# Amino acid swaps in a minibinder against a Sphingomonas protein

The target is a 2'-5' RNA ligase family protein from an unclassified Sphingomonas.

Target sequence: MHACHRYFFALKPPVTEARRIGLVRDRLLPEGAVPVSNDRLHLTLAITNDYAAEPRDVAERMLAIGDALDGDRFGIALDRASGGAGSVALRPSQRAAALTLLQHRLDAQLRYWGLRREGWEFNPHVTLGYRKGPVFLEPLAPIAWEARELVLVHSLVGRTRHIELGRWPLVRKQLELFSG

Starting binder: MERLSLPELLALAREKLRELKAAGRERALRLAKEIYDVQEQASKKVFGPDGEGNSDAEMETLEIAVEAQKIAKRLQ

Modelled complex:
């Protein structure tokens, strides 16, 4: 089967936190699991459908959405580890208001342009890897960082490959003084 | 089941857990496996190649599956 094309906006942990997440992944995943490498660890905010052929117009639209976006920085704290039948992930137990706002704006833009993956629901998590196994949900000593950048990723589904298309800073906003 | 929405999968998991708590041993063990399968489908909507998105609904299916697994272990 040919690789499919998928695009998503994401947060990526900084190198130090990615290493810490990787150590947890290595502890939690059994032998034979398919790990997500440190450079592919991410938290998806908004995601497209899959396309059989590379849709350059979709990529251009996603870049334009990123260029126009303005969002505040916020904290992420991964404080729970979960396993389903096929995968293991870290999850936050709380969401910053700025995260929710950023996600809502991105989701609304994907909906407006007809790009949003049908049936997708946002719930923040960082996938550690794939394996067949028992379910679990357990607390974790938090791995936390400040989200400072939004990333656009072009995913080659079936090839396990991510291509970064764009990256935008998140900023700390202050109330503007009104002037006449 | 793979065509069910996440809210539908949650409703299915809830119903099966209720049935499991009232069932005899053999049926309860079967229901526990069915709940595991429901959670697997819910998880695929969140993780993996065809999985995307997360929700409180998927989290609840996970909690339900963990409870069912505990009950099944006591019956074995």
């Amino acid at each position: 089967m040919h690789a499919c094309h998928r695009y998503f906006f994401a947060l990526k942990p900084p190198v130090t936190e990615a290493r810490r997440i990787g150590l947890v992944r290595d502890r939690l995943l059994p032998e034979g699991a398919v790990p997500v490498s440190n450079d592919r660890l991410h938290l998806t905010l908004a995601i497209t459908n899959d396309y059989a052929a590379e849709p350059r117009d979709v990529a251009e639209r996603m870049l334009a959405i990123g260029d126009a976006l303005d969002g505040d920085r916020f904290g992420i704290a991964l404080d729970r580890a979960s396993g389903g039948a096929g995968s293991v992930a870290l999850r936050p137990s709380q969401r910053a208001a700025a995260l929710t706002l950023l996600q809502h704006r991105l989701d609304a833009q994907l909906r407006y342009w007809g790009l949003r993956r049908e049936g997708w629901e946002f719930n923040p998590h960082v996938t550690l890897g794939y394996r067949k196994g028992p379910v679990f949900l357990e607390p974790l000593a938090p791995i936390a960082w400040e989200a400072r950048e939004l990333v656009l990723v072009h995913s080659l589904v079936g090839r396990t490959r991510h291509i970064e298309l764009g990256r935008w800073p998140l900023v700390r906003k202050q109330l503007e003084l009104f002037s006449g | 089941m793979e065509r069910l929405s996440l809210p539908e999968l949650l409703a299915l998991a809830r119903e099966k857990l209720r049935e499991l708590k009232a069932a005899g041993r053999e049926r309860a063990l079967r229901l526990a496996k069915e709940i595991y399968d429901v959670q697997e489908q819910a998880s695929k909507k969140v993780f993996g190649p065809d999985g995307e998105g997360n929700s409180d609904a998927e989290m609840e299916t996970l909690e339900i599956a963990v409870e069912a697994q505990k009950i099944a272990k006591r019956l074995q």

Every structure and effect reported here comes from computer modelling of the interface, not from measurement.

## 1. Serine 55 to valine

The first candidate swaps the binder's serine 55, a loop residue hydrogen bonded to target Glu121, to valine. Computationally, it binds less favorably than the starting sequence, which remains the parent. No reliable binding arrangement emerges. Valine has no hydroxyl to offer Glu121, which may explain the loss.

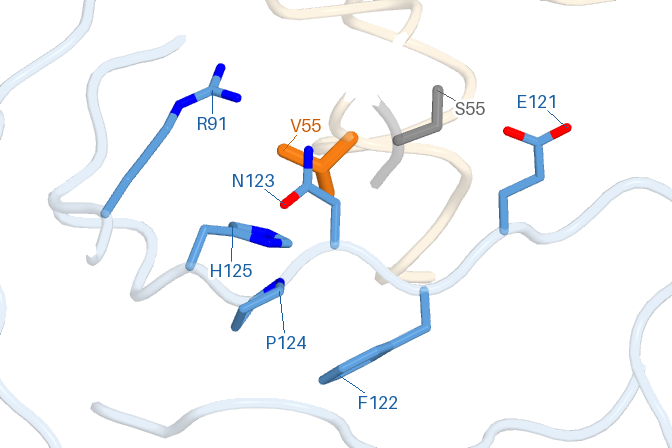
Serine 55 to valine, overlaid on the parent's pose near target Glu121 and Asn123, with the old side chain gray, the new one orange and target residues blue. The close-ups each come from a single predicted structure, whose polar contacts are dashed; the description keeps to bonds found in a majority of the models.

## 2. Methionine 59 to phenylalanine

In the binder's third helix, Met59 rests against Arg91 on a target strand. Our calculations indicate that swapping it to phenylalanine favors complex formation, and this candidate becomes the parent sequence. Phe59 keeps the Arg91 contact, while binder Glu52 gains a hydrogen bond to target His162 and binder Leu62 leaves target Val135. A flat, rigid ring plausibly suits the arginine better than a flexible chain does.

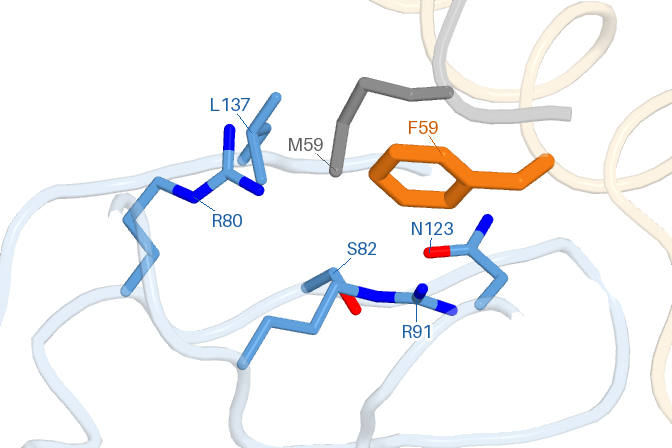
Methionine 59 to phenylalanine, beside target Arg91 and Leu137.

## 3. Phenylalanine 59 to tyrosine

This candidate adds a hydroxyl to the binder ring lying against target Arg91. The swap probably leaves the binder holding the target less tightly, so Phe59 stays. Tyr59 reaches the target's Asn123 and Leu137 as well as Arg91, and neighboring contacts rearrange. The hydroxyl finds no hydrogen bond partner on the target, so shielding it from water may cost more than the extra packing returns.

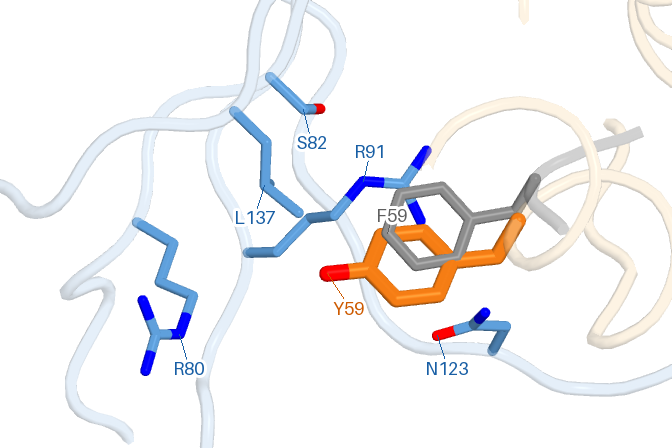
Phenylalanine 59 to tyrosine, beside target Arg91, Asn123 and Leu137.

## 4. Glutamate 52 to aspartate

The binder's loop residue Glu52 forms a salt bridge with target Arg6 and a hydrogen bond with target His162. With aspartate there, the binder is predicted to bind about as well as before, and the parent sequence is retained. The shorter acid loses both interactions and only grazes the target's Ile47 and Trp120, suggesting that neither interaction is essential.

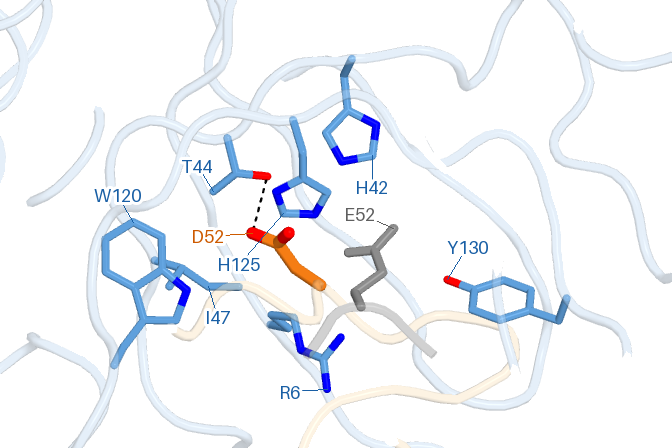
Glutamate 52 to aspartate, near target Arg6, Ile47 and Trp120.

## 5. Glutamine 39 to proline and alanine 65 to asparagine

Gln39, in the binder's second helix, hydrogen bonds to the backbone of target Ala85, and Ala65, in the third, sits against target Val135. Computationally, the binder carrying both swaps binds far less favorably than the parent sequence and is discarded. Its placement on the target is uncertain. Proline could distort the helix, and asparagine puts a polar group against a hydrophobic neighbor, but the two effects cannot be separated.

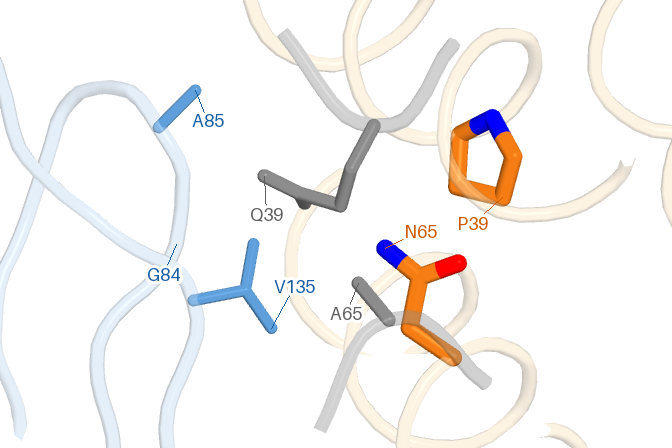
Glutamine 39 to proline and alanine 65 to asparagine, near target Ala85 and Val135.

## 6. Phenylalanine 47 to tyrosine

The binder's Phe47 lies in a loop, against target Ser87 and Tyr130. Our calculations indicate that tyrosine here is roughly neutral toward complex formation, and the swap is not kept. Tyr47 only brushes Tyr130, while binder Glu52 gains hydrogen bonds to target His42 and Thr44, and binder Asp56 trades packing against target Glu121 for a salt bridge with target Arg95. These gains may offset the looser ring contact.

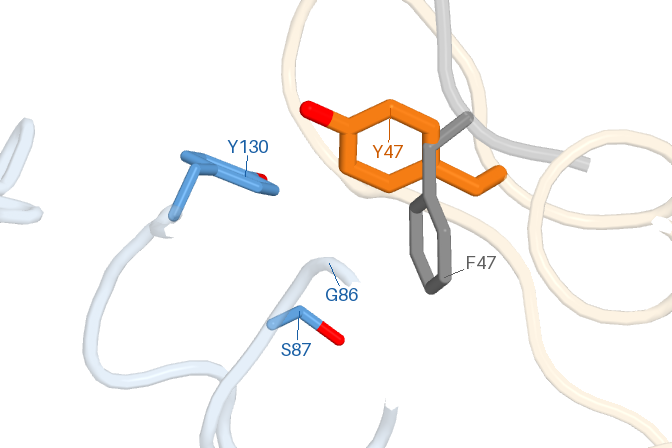
Phenylalanine 47 to tyrosine, beside target Ser87 and Tyr130.

## 7. Glutamate 52 to glutamine

This candidate removes the charge from the binder residue that pairs with target Arg6 and His162. The swap probably weakens binding, and the parent sequence stands. Gln52 makes only glancing contact with target Tyr130 and Thr160. Despite some new packing elsewhere, hydrogen bonds from binder Gly51 to target Tyr130 and from binder Gln69 to target Val135 disappear. Since aspartate also gives up the Arg6 salt bridge without penalty, these wider changes are the likelier cause.

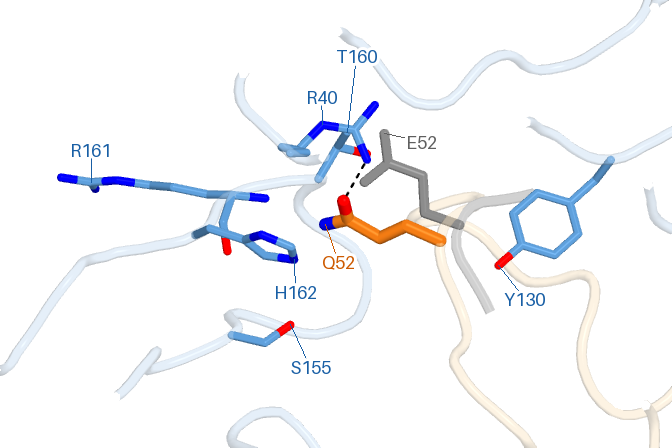
Glutamate 52 to glutamine, with the parent overlaid on the new pose, near target Tyr130, Thr160 and His162.

## 8. Glutamate 40 to methionine and glutamate 52 to arginine

Glu40, in the binder's second helix, touches target Ala85 and forms a salt bridge with target Lys132, while binder Glu52 engages target Arg6 and His162. With both swaps, the binder is expected to bind much worse, so neither is carried forward. The model cannot place it with confidence. Both salt bridges are forfeited and Arg52 could repel Arg6, though neither swap is tested alone.

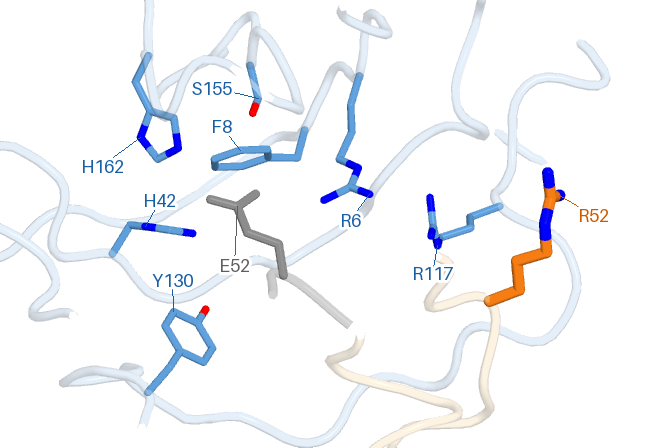
Glutamate 52 to arginine, overlaid on the parent's pose near target Arg6 and His162.

## 9. Tyrosine 36 to glutamate

Tyr36, in the binder's second helix, lies against the target's loop residues Ala85, Gly133, Pro134 and Val135 and hydrogen bonds to the Gly133 backbone. Computationally, the glutamate candidate binds far less favorably than the parent sequence and is dropped. Glu36 makes no lasting contact with the target, and new polar contacts elsewhere do not compensate. This largely nonpolar patch appears poorly suited to a charged side chain.

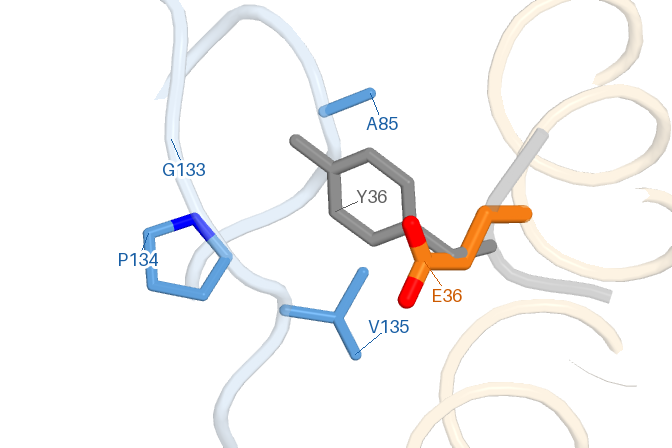
Tyrosine 36 to glutamate, beside target Ala85, Gly133, Pro134 and Val135.

## 10. Glycine 51 to phenylalanine and glutamate 52 to threonine

In the binder's loop, the Gly51 backbone hydrogen bonds to target Tyr130, and Glu52 contacts target Arg6 and His162. Our calculations indicate that swapping both disfavors complex formation, leaving the parent sequence unchanged. Phe51 just grazes Arg6, and Thr52 makes only faint contacts, including with target Arg117 and His125. The loop may need glycine's flexibility, but threonine could equally be responsible.

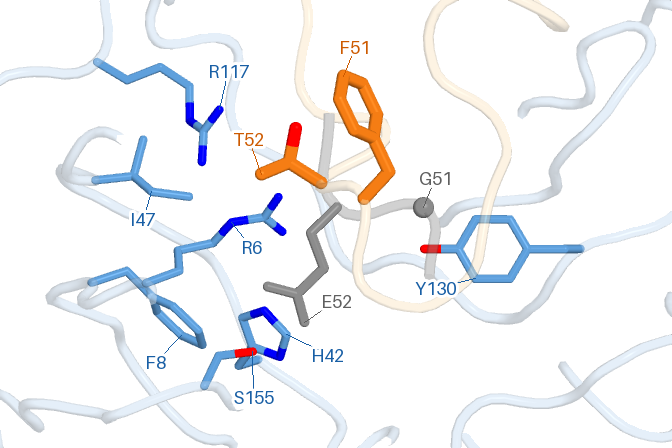
Glycine 51 to phenylalanine and glutamate 52 to threonine, near target Arg6, Arg117 and Tyr130.

## 11. Alanine 65 to tryptophan

This candidate replaces the binder's small Ala65, which touches target Val135, with the largest side chain. The swap probably leaves binding much weaker, and alanine is retained. No dependable pose is found. The third helix seems to pass too close to Val135 to accommodate an indole ring.

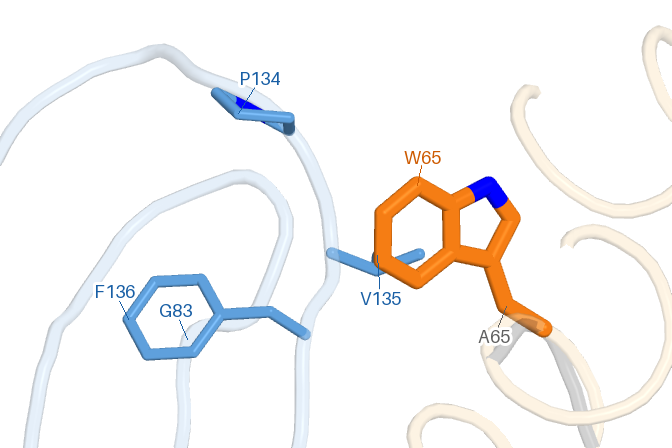
Alanine 65 to tryptophan, overlaid on the parent's pose near target Val135 and Phe136.

## 12. Phenylalanine 59 to serine

Here the binder's ring against target Arg91 gives way to a short polar group. The binder ends up with much poorer predicted binding, so the parent sequence stays. The complex has no well-defined arrangement. Serine presumably cannot supply the nonpolar surface that methionine and phenylalanine present to Arg91.

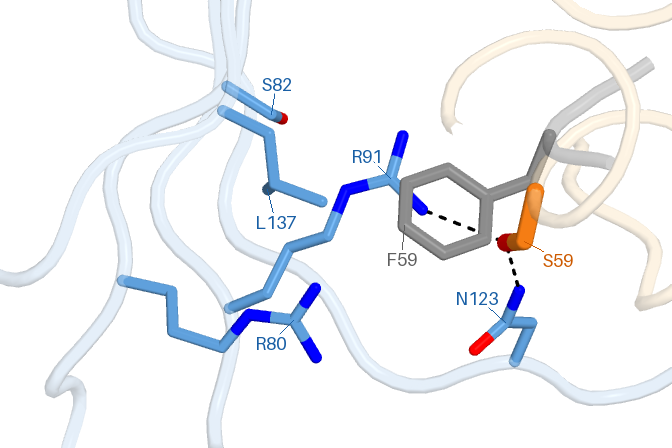
Phenylalanine 59 to serine, near target Arg91 and Leu137.

## 13. Aspartate 56 to glutamate

Asp56, in the binder's third helix, packs against target Glu121 and Asn123 and hydrogen bonds to both, reaching Glu121 through its backbone. Its charge also lies close to that of Glu121. Computationally, the binder carrying glutamate binds more favorably and becomes the parent sequence. Glu56 keeps only the proximity of like charges, and hydrogen bonds from binder Asp50 to target Gly158 and from binder Glu52 to target His162 are lost. The contacts do not explain the gain.

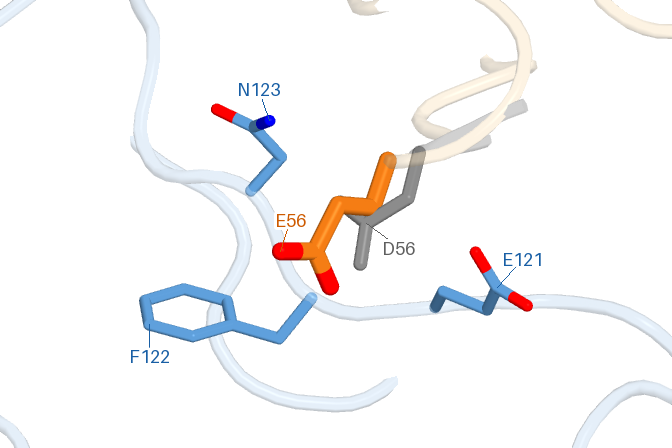
Aspartate 56 to glutamate, beside target Glu121 and Asn123.

## 14. Glutamine 39 to arginine

The binder's Gln39 hydrogen bonds to the backbone of target Ala85. Our calculations indicate that arginine here strongly disfavors complex formation, and the candidate is set aside. Its position on the target is unresolved. Arginine can also donate hydrogen bonds, but its length and charge may fit poorly beside this small, uncharged stretch of loop.

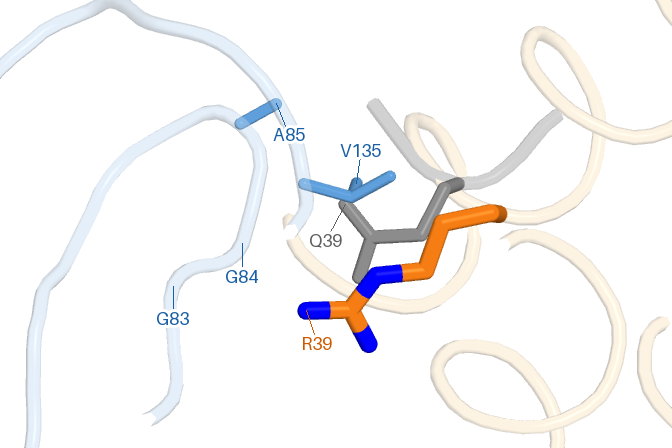
Glutamine 39 to arginine, near target Gly84, Ala85 and Val135.

## 15. Leucine 62 to asparagine

Leu62, in the binder's third helix, covers target Ser82, Gly83 and Gly84. Swapping it to asparagine probably loosens binding greatly, so leucine stays. Asn62 hydrogen bonds to the Gly83 backbone, and binder Gln39 gains contact with target Val135, but the leucine's packing is gone. The flat surface left by the glycines seems to favor nonpolar cover over a hydrogen bond.

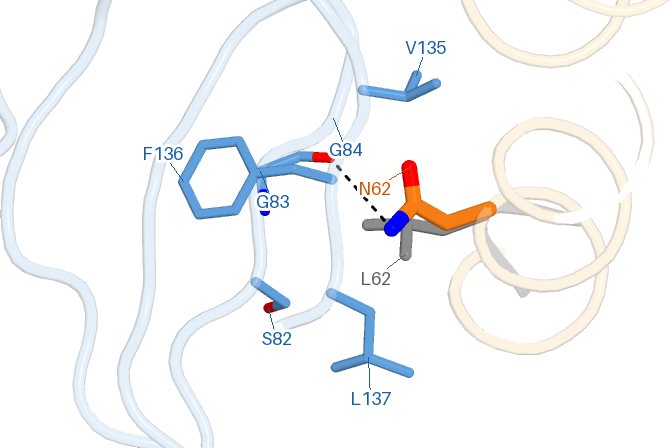
Leucine 62 to asparagine, beside target Ser82, Gly83 and Gly84.

## 16. Phenylalanine 47 to leucine and glutamate 52 to isoleucine

In the current parent sequence, Phe47 rests on target Ser87 and Tyr130, while Glu52 only skims target Arg6 and Trp120. With both swaps, the binder is predicted to bind much better, and this candidate becomes the parent. Leu47 keeps both contacts and adds target Gly86, and Ile52 settles against target Gly119. Binder Ser43 gains a hydrogen bond to the Gly86 backbone, and binder Tyr36 and Gln39 gain packing against target Pro134 and Val135, respectively. Binder Leu62 loses target Ser82, and binder Gln69 loses its hydrogen bond to Val135. The aliphatic pair may seat the loop and second helix more snugly, but neither swap can be credited alone.

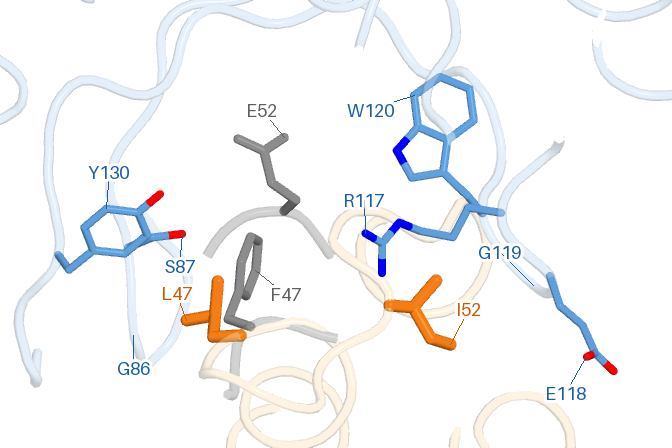
Phenylalanine 47 to leucine and glutamate 52 to isoleucine, with the parent overlaid on the new pose, near target Gly86, Gly119 and Tyr130.

## 17. Tyrosine 36 to tryptophan and phenylalanine 59 to leucine

The binder's Tyr36 covers target Ala85 and Gly133 through Val135 and hydrogen bonds to Gly133, while its Phe59 now touches target Arg91 and Leu137. Computationally, the binder carrying both swaps binds far less favorably than the parent sequence and is not kept. No convincing pose results. Tryptophan lacks tyrosine's hydroxyl and leucine lacks phenylalanine's flat face, and either loss could be responsible.

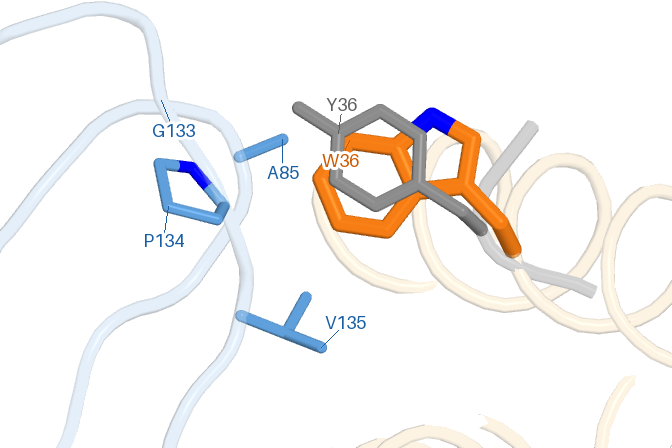
Tyrosine 36 to tryptophan, near target Ala85, Gly133, Pro134 and Val135.

## What the predictions favor

The best design is candidate 16, which carries Leu47, Ile52, Glu56 and Phe59. It has a confidently modelled interface and far better predicted binding than the starting sequence.

Final binder: MERLSLPELLALAREKLRELKAAGRERALRLAKEIYDVQEQASKKVLGPDGIGNSEAEFETLEIAVEAQKIAKRLQ

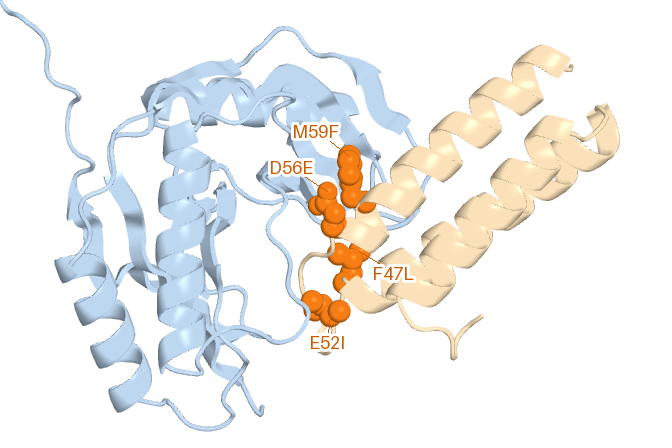
The final complex, with the target pale blue, the binder pale orange and side chains that differ from the start as orange spheres.

The predictions favor close, largely nonpolar packing on the target's loops around Ala85 and Val135, supported by hydrogen bonds to their backbone. On the binder's second helix, Tyr36 and Gln39 provide both, with Glu40 and Ser43 alongside. On the third, Leu62 covers the target's glycines, a small Ala65 meets target Val135 together with binder Val66 and Gln69, and phenylalanine is the best residue tried at position 59, facing target Arg91.

In the binder's loop, the aliphatic pair Leu47 and Ile52 is preferred, and no salt bridge to target Arg6 appears necessary. Near target Glu121, where binder Asn54 forms backbone hydrogen bonds, the predictions favor serine over valine at 55 and glutamate over aspartate at 56. In the final complex, Glu56 packs against target Glu121 and Asn123 and hydrogen bonds to Glu121 through its backbone.

The clearest changes to avoid in the binder are glutamate at 36, arginine at 39, a hydroxyl-bearing residue at 59, a polar replacement for Leu62 and bulk at 65. Glutamine at 52 is also disfavored.